# Nanobody variants against a DUF5666 domain-containing protein

The target is a DUF5666 domain-containing protein from a Vulcanimicrobiota bacterium.

Target sequence: MKRSFFLLSAMLALAPSALWAHPSHTLSFSGRLVGIHYQQPSIDVRVGAKTLEVRVTPNTSIQRSGVFATLASLRLGDRVEVLAARSGKMLVAQSISAH

Starting nanobody, numbered sequentially along the chain: QVQLVESGGGLVQAGGSLRLSCAASGYTDSINFMGWYRQAPGKERELVAGIFMSGGSTYYADSVKGRFTISRDNAKNTVYLQMNSLKPEDTAVYYCAAILNVLDSGDYWGQGTQVTVSS

Computed backbone of the complex, before any changes:
């Protein structure tokens, strides 16, 4: 009885406080646009040796050279700055700024 | 190992202005994005405004465009949110966030500052 109370109390006190302070994992990166997938929709960004796929949604802010843009305005080879949220294994773009 | 210190929240009447500050300290070289999120009672946390450290691109939520301005100082470790023409729907806890480069994995959050806009 005493051992169960201590274990339960410690886990509850630590786990809820730590987890609820961080909603989705937020990521920021810059790289080269190496893929555009209009049907998903999504983009592929090369960051160092890695390529990251990032989903695009109607809420994603897209700019090109400081001007409002759409996915159709992006070009392969653009340098992009991306803010995304992680949802499971998927990255969802909040902001894409291309140059 | 990044610490964020927020200031500038408070109570203000509709149409008024506030300026929020967020100073980052510690191991700041890996910070790629700094910005402000807000959470109102019963709503999910939303990104309000931010700036990329790499190229300086800015982001604004549609609800604040033309009223809010994000900026950073010359040291690049402090960001400001100038909030003009405040509305009651801007009432929320405002959180500063520092998002590291994806290769370093991590984000850091301030404790939040309350902004209350009375009608």
């Amino acid at each position: 009885m005493k051992r169960s109370f201590f274990l339960l109390s410690a886990m509850l006190a630590l786990a809820p406080s730590a987890l609820w302070a961080h909603p989705s994992h937020t990521l920021s990166f810059s790289g080269r646009l190496v893929g555009i997938h209009y049907q998903q929709p999504s983009i592929d960004v090369r960051v160092g040796a890695k390529t990251l796929e990032v989903r695009v949604t109607p809420n994603t802010s897209i700019q090109r050279s400081g001007v409002f843009a759409t996915l159709a305005s992006l070009r392969l080879g653009d340098r992009v700055e991306v803010l995304a949220a992680r949802s499971g294994k998927m990255l969802v773009a909040q902001s894409i700024s291309a140059h | 190992q990044v610490q964020l210190v927020e200031s500038g929240g408070g109570l203000v009447q509709a149409g008024g202005s506030l300026r929020l500050s967020c100073a980052a300290s510690g191991y700041t070289d890996s910070i790629n994005f700094m910005g402000w999120y807000r959470q109102a009672p019963g709503k999910e946390r939303e990104l309000v405004a931010g700036i990329f450290m790499s190229g300086g691109s800015t982001y604004y939520a549609d609800s604040v465009k033309g009223r809010f301005t994000i900026s950073r100082d010359n040291a690049k470790n402090t960001v400001y949110l100038q909030m003009n023409s405040l509305k009651p729907e801007d009432t929320a806890v405002y959180y500063c966030a520092a998002i590291l480069n994806v290769l370093d994995s991590g984000d850091y959050w301030g404790q939040g500052t309350q902004v209350t806009v009375s009608s």

All structures and effects on binding described here are computed predictions, not laboratory measurements.

## 1. F52→Y + G55→D + L100→R

In the binder's CDR2, F52 lies against target E81, V82 and L83, and the G55 backbone hydrogen-bonds to E81. L100 in CDR3 grazes target S28.

Predicted affinity is essentially unchanged, and the starting design remains the parent sequence. The nanobody, however, docks differently: Y52 meets target R75 and the L76 backbone, D55 forms a salt bridge with R75, and R100 brushes target Y38. The tie therefore says little about how these residues suit the original site.

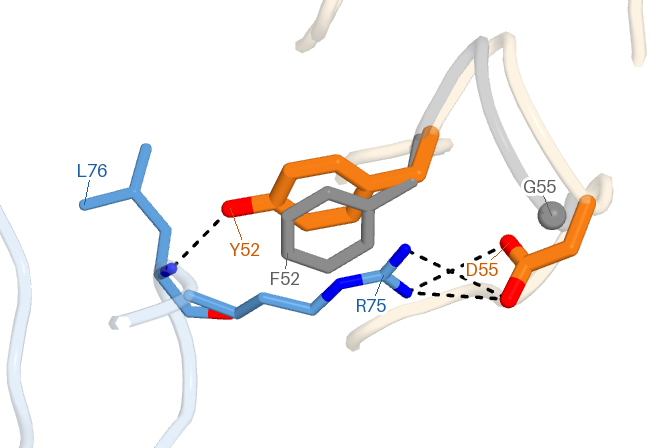
F52→Y + G55→D near target R75 and L76, with the old binder laid onto the new pose (old side chains gray, new orange, target blue). Each close-up shows one of several predicted models, with close polar atoms joined by dashes; some don't hold up in repeat predictions, and the text doesn't count them.

## 2. S57→H

The binder's S57, in CDR2, hydrogen-bonds to target E81 and H99. Histidine here is strongly disfavored by the calculation, which no longer places the nanobody reliably. Probably the imidazole ring is too bulky for a spot that suits a small hydroxyl.

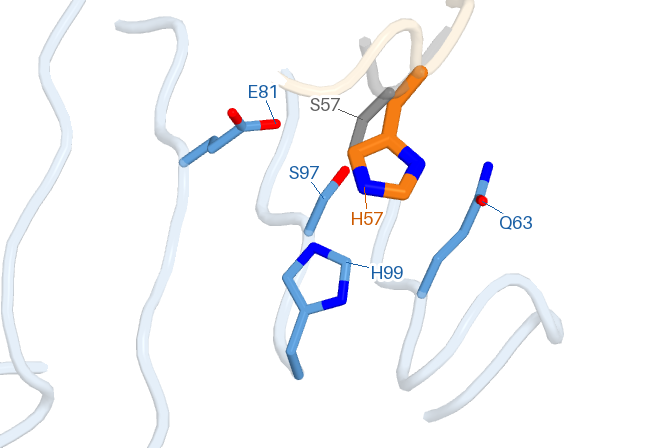
S57→H with target Q63, E81, S97 and H99.

## 3. D107→P

D107 in CDR3 only skims target S24 and T26. With proline the modelled interaction gets stronger, and this variant becomes the parent sequence.

P107 rests on target P23 and S24. Binder Y37 and W109 also settle against P23, and binder N32 gains a hydrogen bond to the target's S28 backbone. The ring likely stiffens CDR3 while offering this target loop a better packing surface than a carboxylate does.

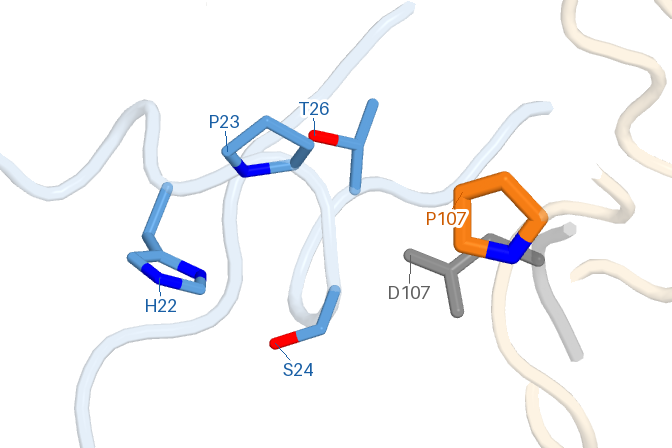
D107→P beside target H22, P23, S24 and T26.

## 4. F52→N + S57→R + Y59→I

All three replacements fall in CDR2, where F52 covers target E81 to L83, S57 bonds to target E81 and H99, and Y59 leans on target S61 and S95.

Predicted affinity is far lower, with no dependable docking. Losing two aromatic rings while crowding position 57 plausibly undoes the fit to the target's strands, though the effects cannot be separated.

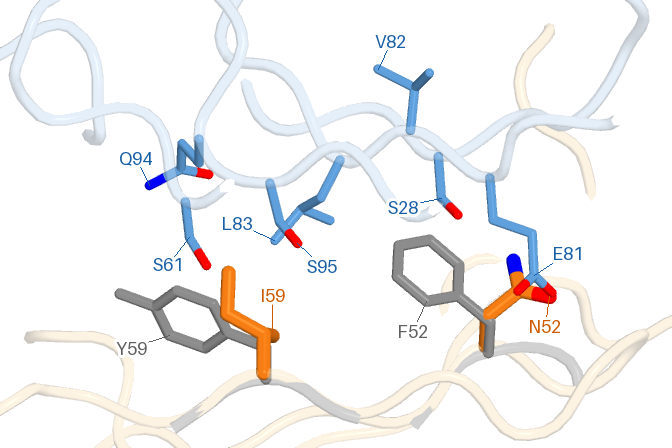
F52→N + Y59→I overlaid on the parent pose, near target S61, E81, L83 and S95.

## 5. F52→N + S57→G + V102→I

Here the binder's F52 (against target E81 to L83) and S57 (bonded to target E81 and H99) change along with V102, which touches target F29 from CDR3.

The set is predicted to be severely damaging, and the binding mode becomes uncertain. Isoleucine is a conservative change, so I suspect the missing ring and hydroxyl in CDR2.

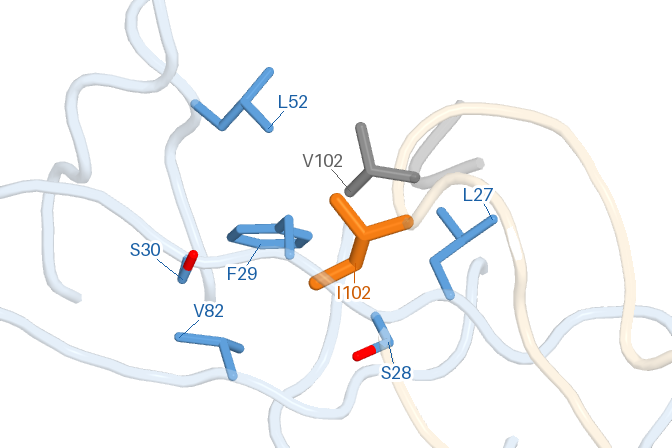
V102→I overlaid on the parent pose, near target L27, F29 and L52.

## 6. F33→W + N101→M + V102→M

F33 in CDR1 sits on target S28 and L83. In CDR3, N101 lightly touches target L27 and S28, and V102 contacts target F29.

This combination is computed to be unfavorable. W33 keeps the same partners, M101 grazes target S28, and M102 reaches target V47 instead. Binder S57 gains a hydrogen bond to target S97, and binder D104 a salt bridge to target R86, but binder N32 loses the target's S28 backbone and binder R45 leaves target P23. The larger side chains may unsettle the fit along that edge.

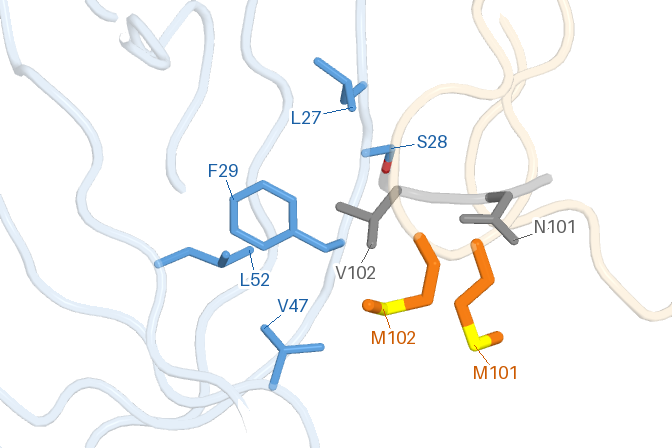
N101→M + V102→M with target L27, S28, F29 and V47.

## 7. F52→P

Only the binder's F52 changes, the ring lying across target E81, V82 and L83. The modelled interaction gets much weaker, and no trustworthy complex emerges. Proline cannot cover the same surface and may also distort the strand leading into CDR2.

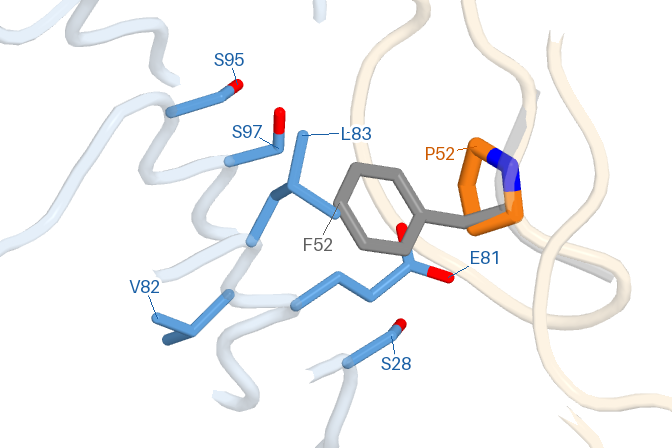
F52→P overlaid on the parent pose, near target E81, V82 and L83.

## 8. S57→N + I99→Y + N101→L

I99 in CDR3 lies along target T26, L27 and S28, with binder N101 just reaching the latter two. Binder S57 bonds to target E81 and H99.

The variant is heavily disfavored by the calculation and finds no convincing orientation. Tyrosine may overfill the space at 99, or asparagine may fail to reproduce the serine's bonding geometry.

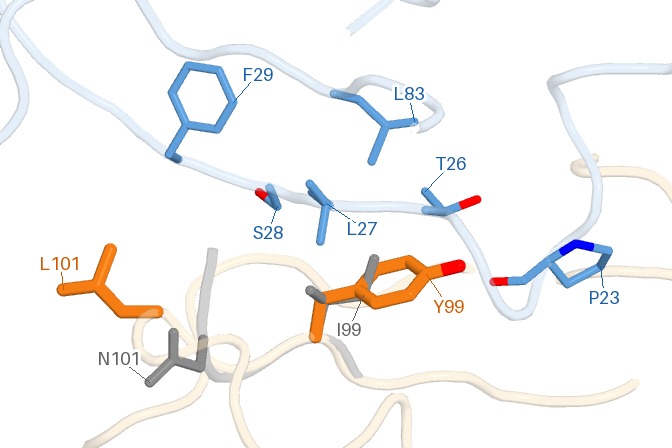
I99→Y + N101→L overlaid on the parent pose, near target T26, L27 and S28.

## 9. F52→Y + G55→R + S57→N

These CDR2 residues all converge on target E81: F52 by packing, G55 through its backbone, and S57 by a hydrogen bond.

Predicted affinity is much lower, and the placement is too uncertain to read contacts from. S57→N is shared with variant 8, which makes it a suspect, but neither variant isolates it.

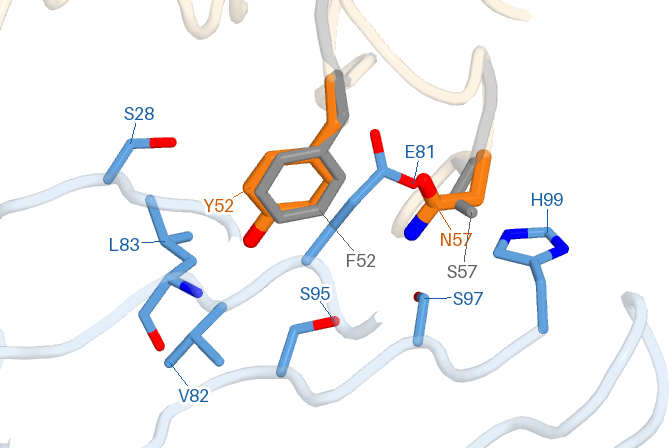
F52→Y + S57→N overlaid on the parent pose, near target E81, L83, S97 and H99.

## 10. N101→G

The binder's N101 makes only glancing contact with target L27 and S28. Removing its side chain is predicted to be advantageous, so G101 joins P107 in the parent sequence.

Glycine touches the same residues just as lightly, leaving the gain unexplained by contacts. Its backbone freedom may let CDR3 lie more comfortably beside the target strand.

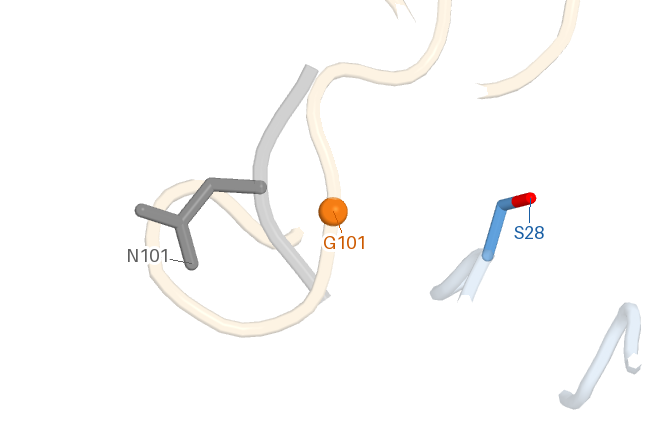
N101→G near target S28, with the old binder laid onto the new pose.

## 11. S57→T

In this parent sequence, S57 hydrogen-bonds to target E81 and H99, and its backbone also engages E81. With threonine, predicted affinity is lower.

T57 turns to target Q63 and S97, hydrogen-bonding to the latter. Binder F52 extends onto target S95 and S97, while binder S54 loses its bond to E81. The added methyl seems to fit, but here the new contacts apparently do not repay those lost around E81.

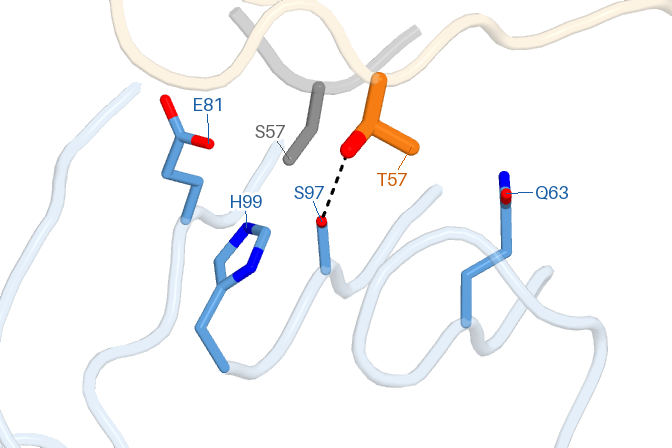
S57→T with target Q63, E81, S97 and H99.

## 12. F33→L

F33 of CDR1 makes a hydrophobic contact with target L83. Leucine is computed to be highly unfavorable.

L33 touches target S28 instead, and the nanobody shifts. Binder N32 trades the target's S28 backbone for the S28 side chain and F29, and binder Y59 leaves target S61. The aromatic ring's reach probably helps hold the binder in register.

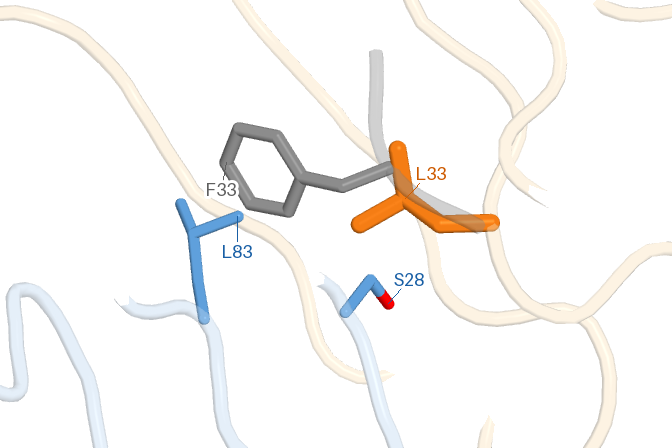
F33→L with target S28 and L83.

## 13. S54→D + T58→V + S105→Y

In CDR2, S54 hydrogen-bonds to target E81 and the T58 backbone to target Q63. S105 in CDR3 has no lasting partner.

The modelled interaction gets far weaker, without a well-defined complex. Repulsion between the new aspartate and target E81 is a reasonable guess, although the other replacements may contribute.

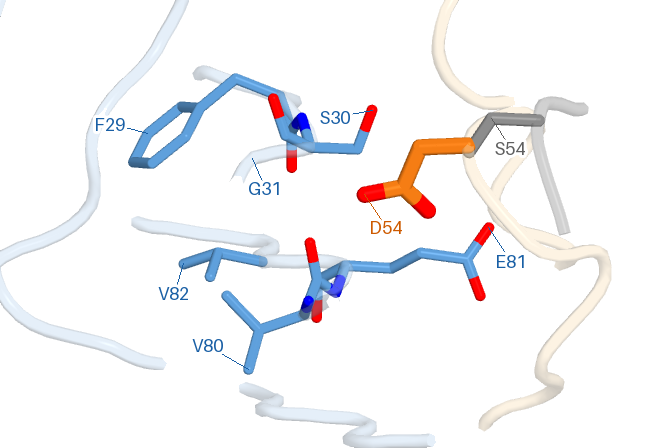
S54→D overlaid on the parent pose, near target S30 and E81.

## 14. I99→T

The binder's I99 presses against target T26, L27 and S28. Threonine is predicted to be very damaging.

T99 hydrogen-bonds to target S28, but the packing goes and the nanobody slides. Binder N32 and S54 pick up bonds to target S30, while binder Y37 loses target P23 and binder T58 loses target Q63. The new polar contacts seem a poor substitute for isoleucine's nonpolar bulk.

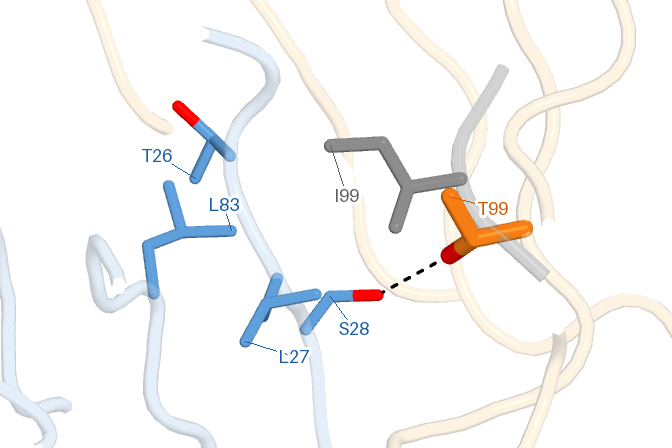
I99→T with target T26, L27, S28 and L83.

## 15. F33→L + G55→F + S105→R

On the binder, F33 contacts target L83, the G55 backbone bonds to target E81, and S105 makes no consistent contact. The combination is strongly disfavored by the calculation.

The contacts do not show why. L33 retains L83, F55 keeps the backbone bond and spreads over target R79, E81 and H99, and R105 stays free. Given variant 12, F33→L could well account for the loss.

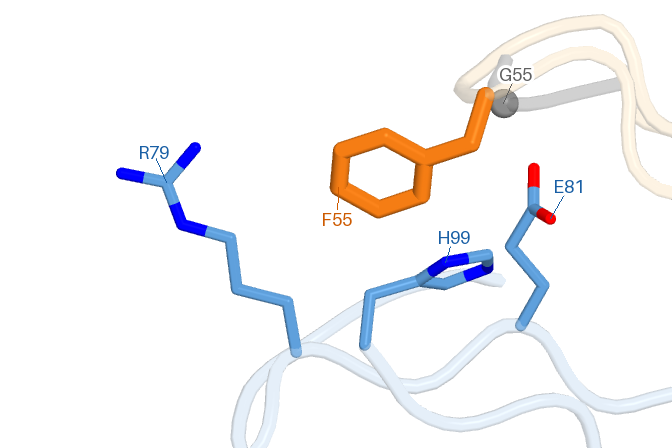
G55→F with target R79, E81 and H99.

## 16. D29→S + S54→R + S105→G

Neither D29 in CDR1 nor S105 in CDR3 holds the target steadily, whereas binder S54 hydrogen-bonds to target E81. Predicted affinity is higher, and all three replacements enter the parent sequence.

S29 and G105 remain free, and R54 only brushes E81, with no salt bridge evident. The gains appear elsewhere: binder S57 bonds to target S97, binder I99 reaches target L83, and binder L100 pairs backbone to backbone with target S28. Altered loop flexibility or more positive charge near E81 might be responsible, but no single replacement can be credited.

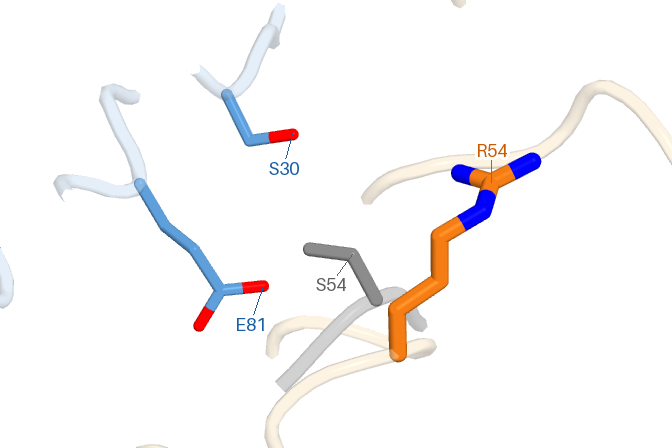
S54→R with target S30 and E81.

## 17. R54→S + G55→F + P107→Q

The binder's R54 grazes target E81, its G55 backbone bonds to that glutamate, and its P107 rests on target S24 and T26. With these replacements the modelled interaction gets weaker.

S54 engages E81, F55 again covers target R79, E81 and H99, and Q107 hydrogen-bonds to the target backbone at S24 and T26. Binder V102 loses target L27. Giving up the proline's rigidity or the glycine's freedom may cost more than the added contacts return.

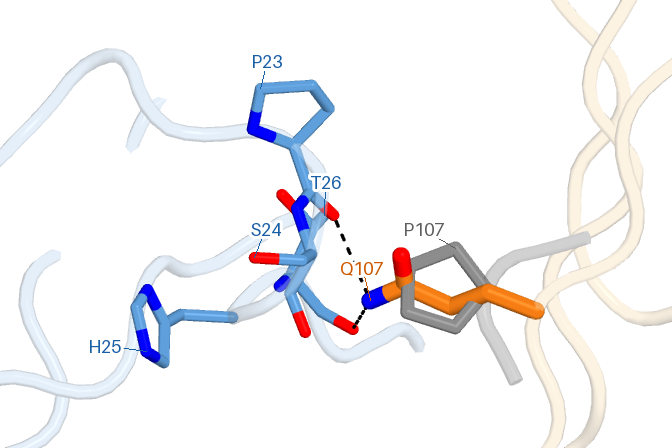
P107→Q beside target P23, S24, H25 and T26.

## 18. G106→L

G106 in CDR3 scarcely reaches target S24. Leucine is computed to be unfavorable.

L106 does lean on S24, and binder L103 finds target F29 and L52, but the nanobody moves. Binder N32 and L100 lose their bonds to the target's S28 backbone, and binder I99 leaves target L83. The side chain probably pushes CDR3 out of its strand pairing.

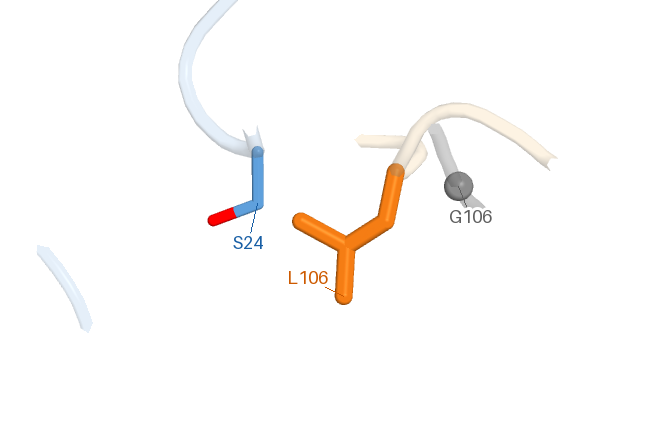
G106→L beside target S24.

## 19. S57→T + L100→Y + L103→G

Binder S57 now hydrogen-bonds to target S97. In CDR3, L100 pairs with the target's S28 backbone and L103 has no stable partner. This variant is favored by the calculation and becomes the parent sequence.

T57 keeps the S97 bond and adds packing against target Q63 and S97. Y100 preserves the backbone pairing, and G103 stays free. Unlike in variant 11, the serine has already given up target E81 and H99, so threonine may add contact at little cost. The gain could equally come from the CDR3 replacements.

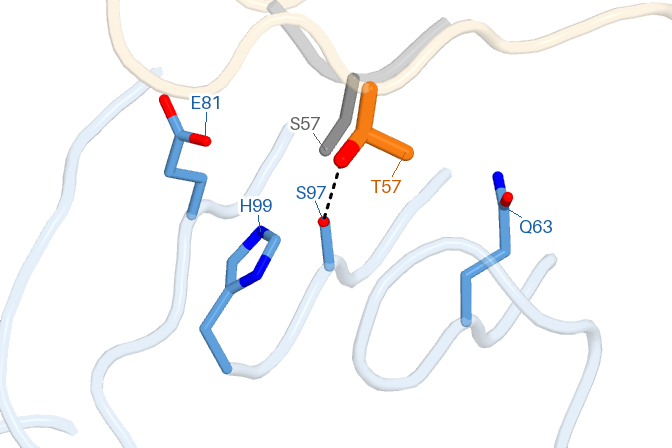
S57→T among target Q63, E81, S97 and H99.

## The best design and what this target wants

Variant 19 is the best overall, with much higher predicted affinity than the start. It carries D29→S + S54→R + S57→T + L100→Y + N101→G + L103→G + S105→G + D107→P.

Final sequence: QVQLVESGGGLVQAGGSLRLSCAASGYTSSINFMGWYRQAPGKERELVAGIFMRGGTTYYADSVKGRFTISRDNAKNTVYLQMNSLKPEDTAVYYCAAIYGVGDGGPYWGQGTQVTVSS

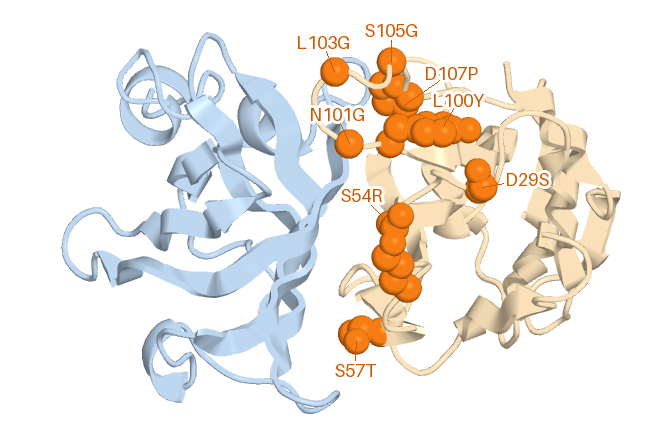
The final complex, with the target pale blue, the binder pale orange, and side chains that differ from the start as orange spheres.

The predictions favor a hydrophobic center of binder F33, F52 and I99 gathered around target L83. They prefer phenylalanine at 33, an aromatic ring at 52, and isoleucine's branched, nonpolar side chain at 99 along target T26 to S28.

Around that center they favor hydrogen bonds involving backbone: binder N32, Y100 and G101 with target S28, binder G55 with target E81, and binder T58 with target Q63. Binder position 57 suits a small hydroxyl side chain, serine or threonine depending on the surrounding sequence. In CDR3 they prefer glycine at 101 and 106, and proline at 107 against target S24 and T26, with framework R45 and W109 covering target P23.

They disfavor trimming the hydrophobic center, adding bulk at binder positions 57 or 106 and, less certainly, placing an acid at 54 beside target E81. Extra contacts are a poor guide by themselves, since several variants gain them while predicted affinity falls, often as the binder loses its hold on the target's S28 backbone.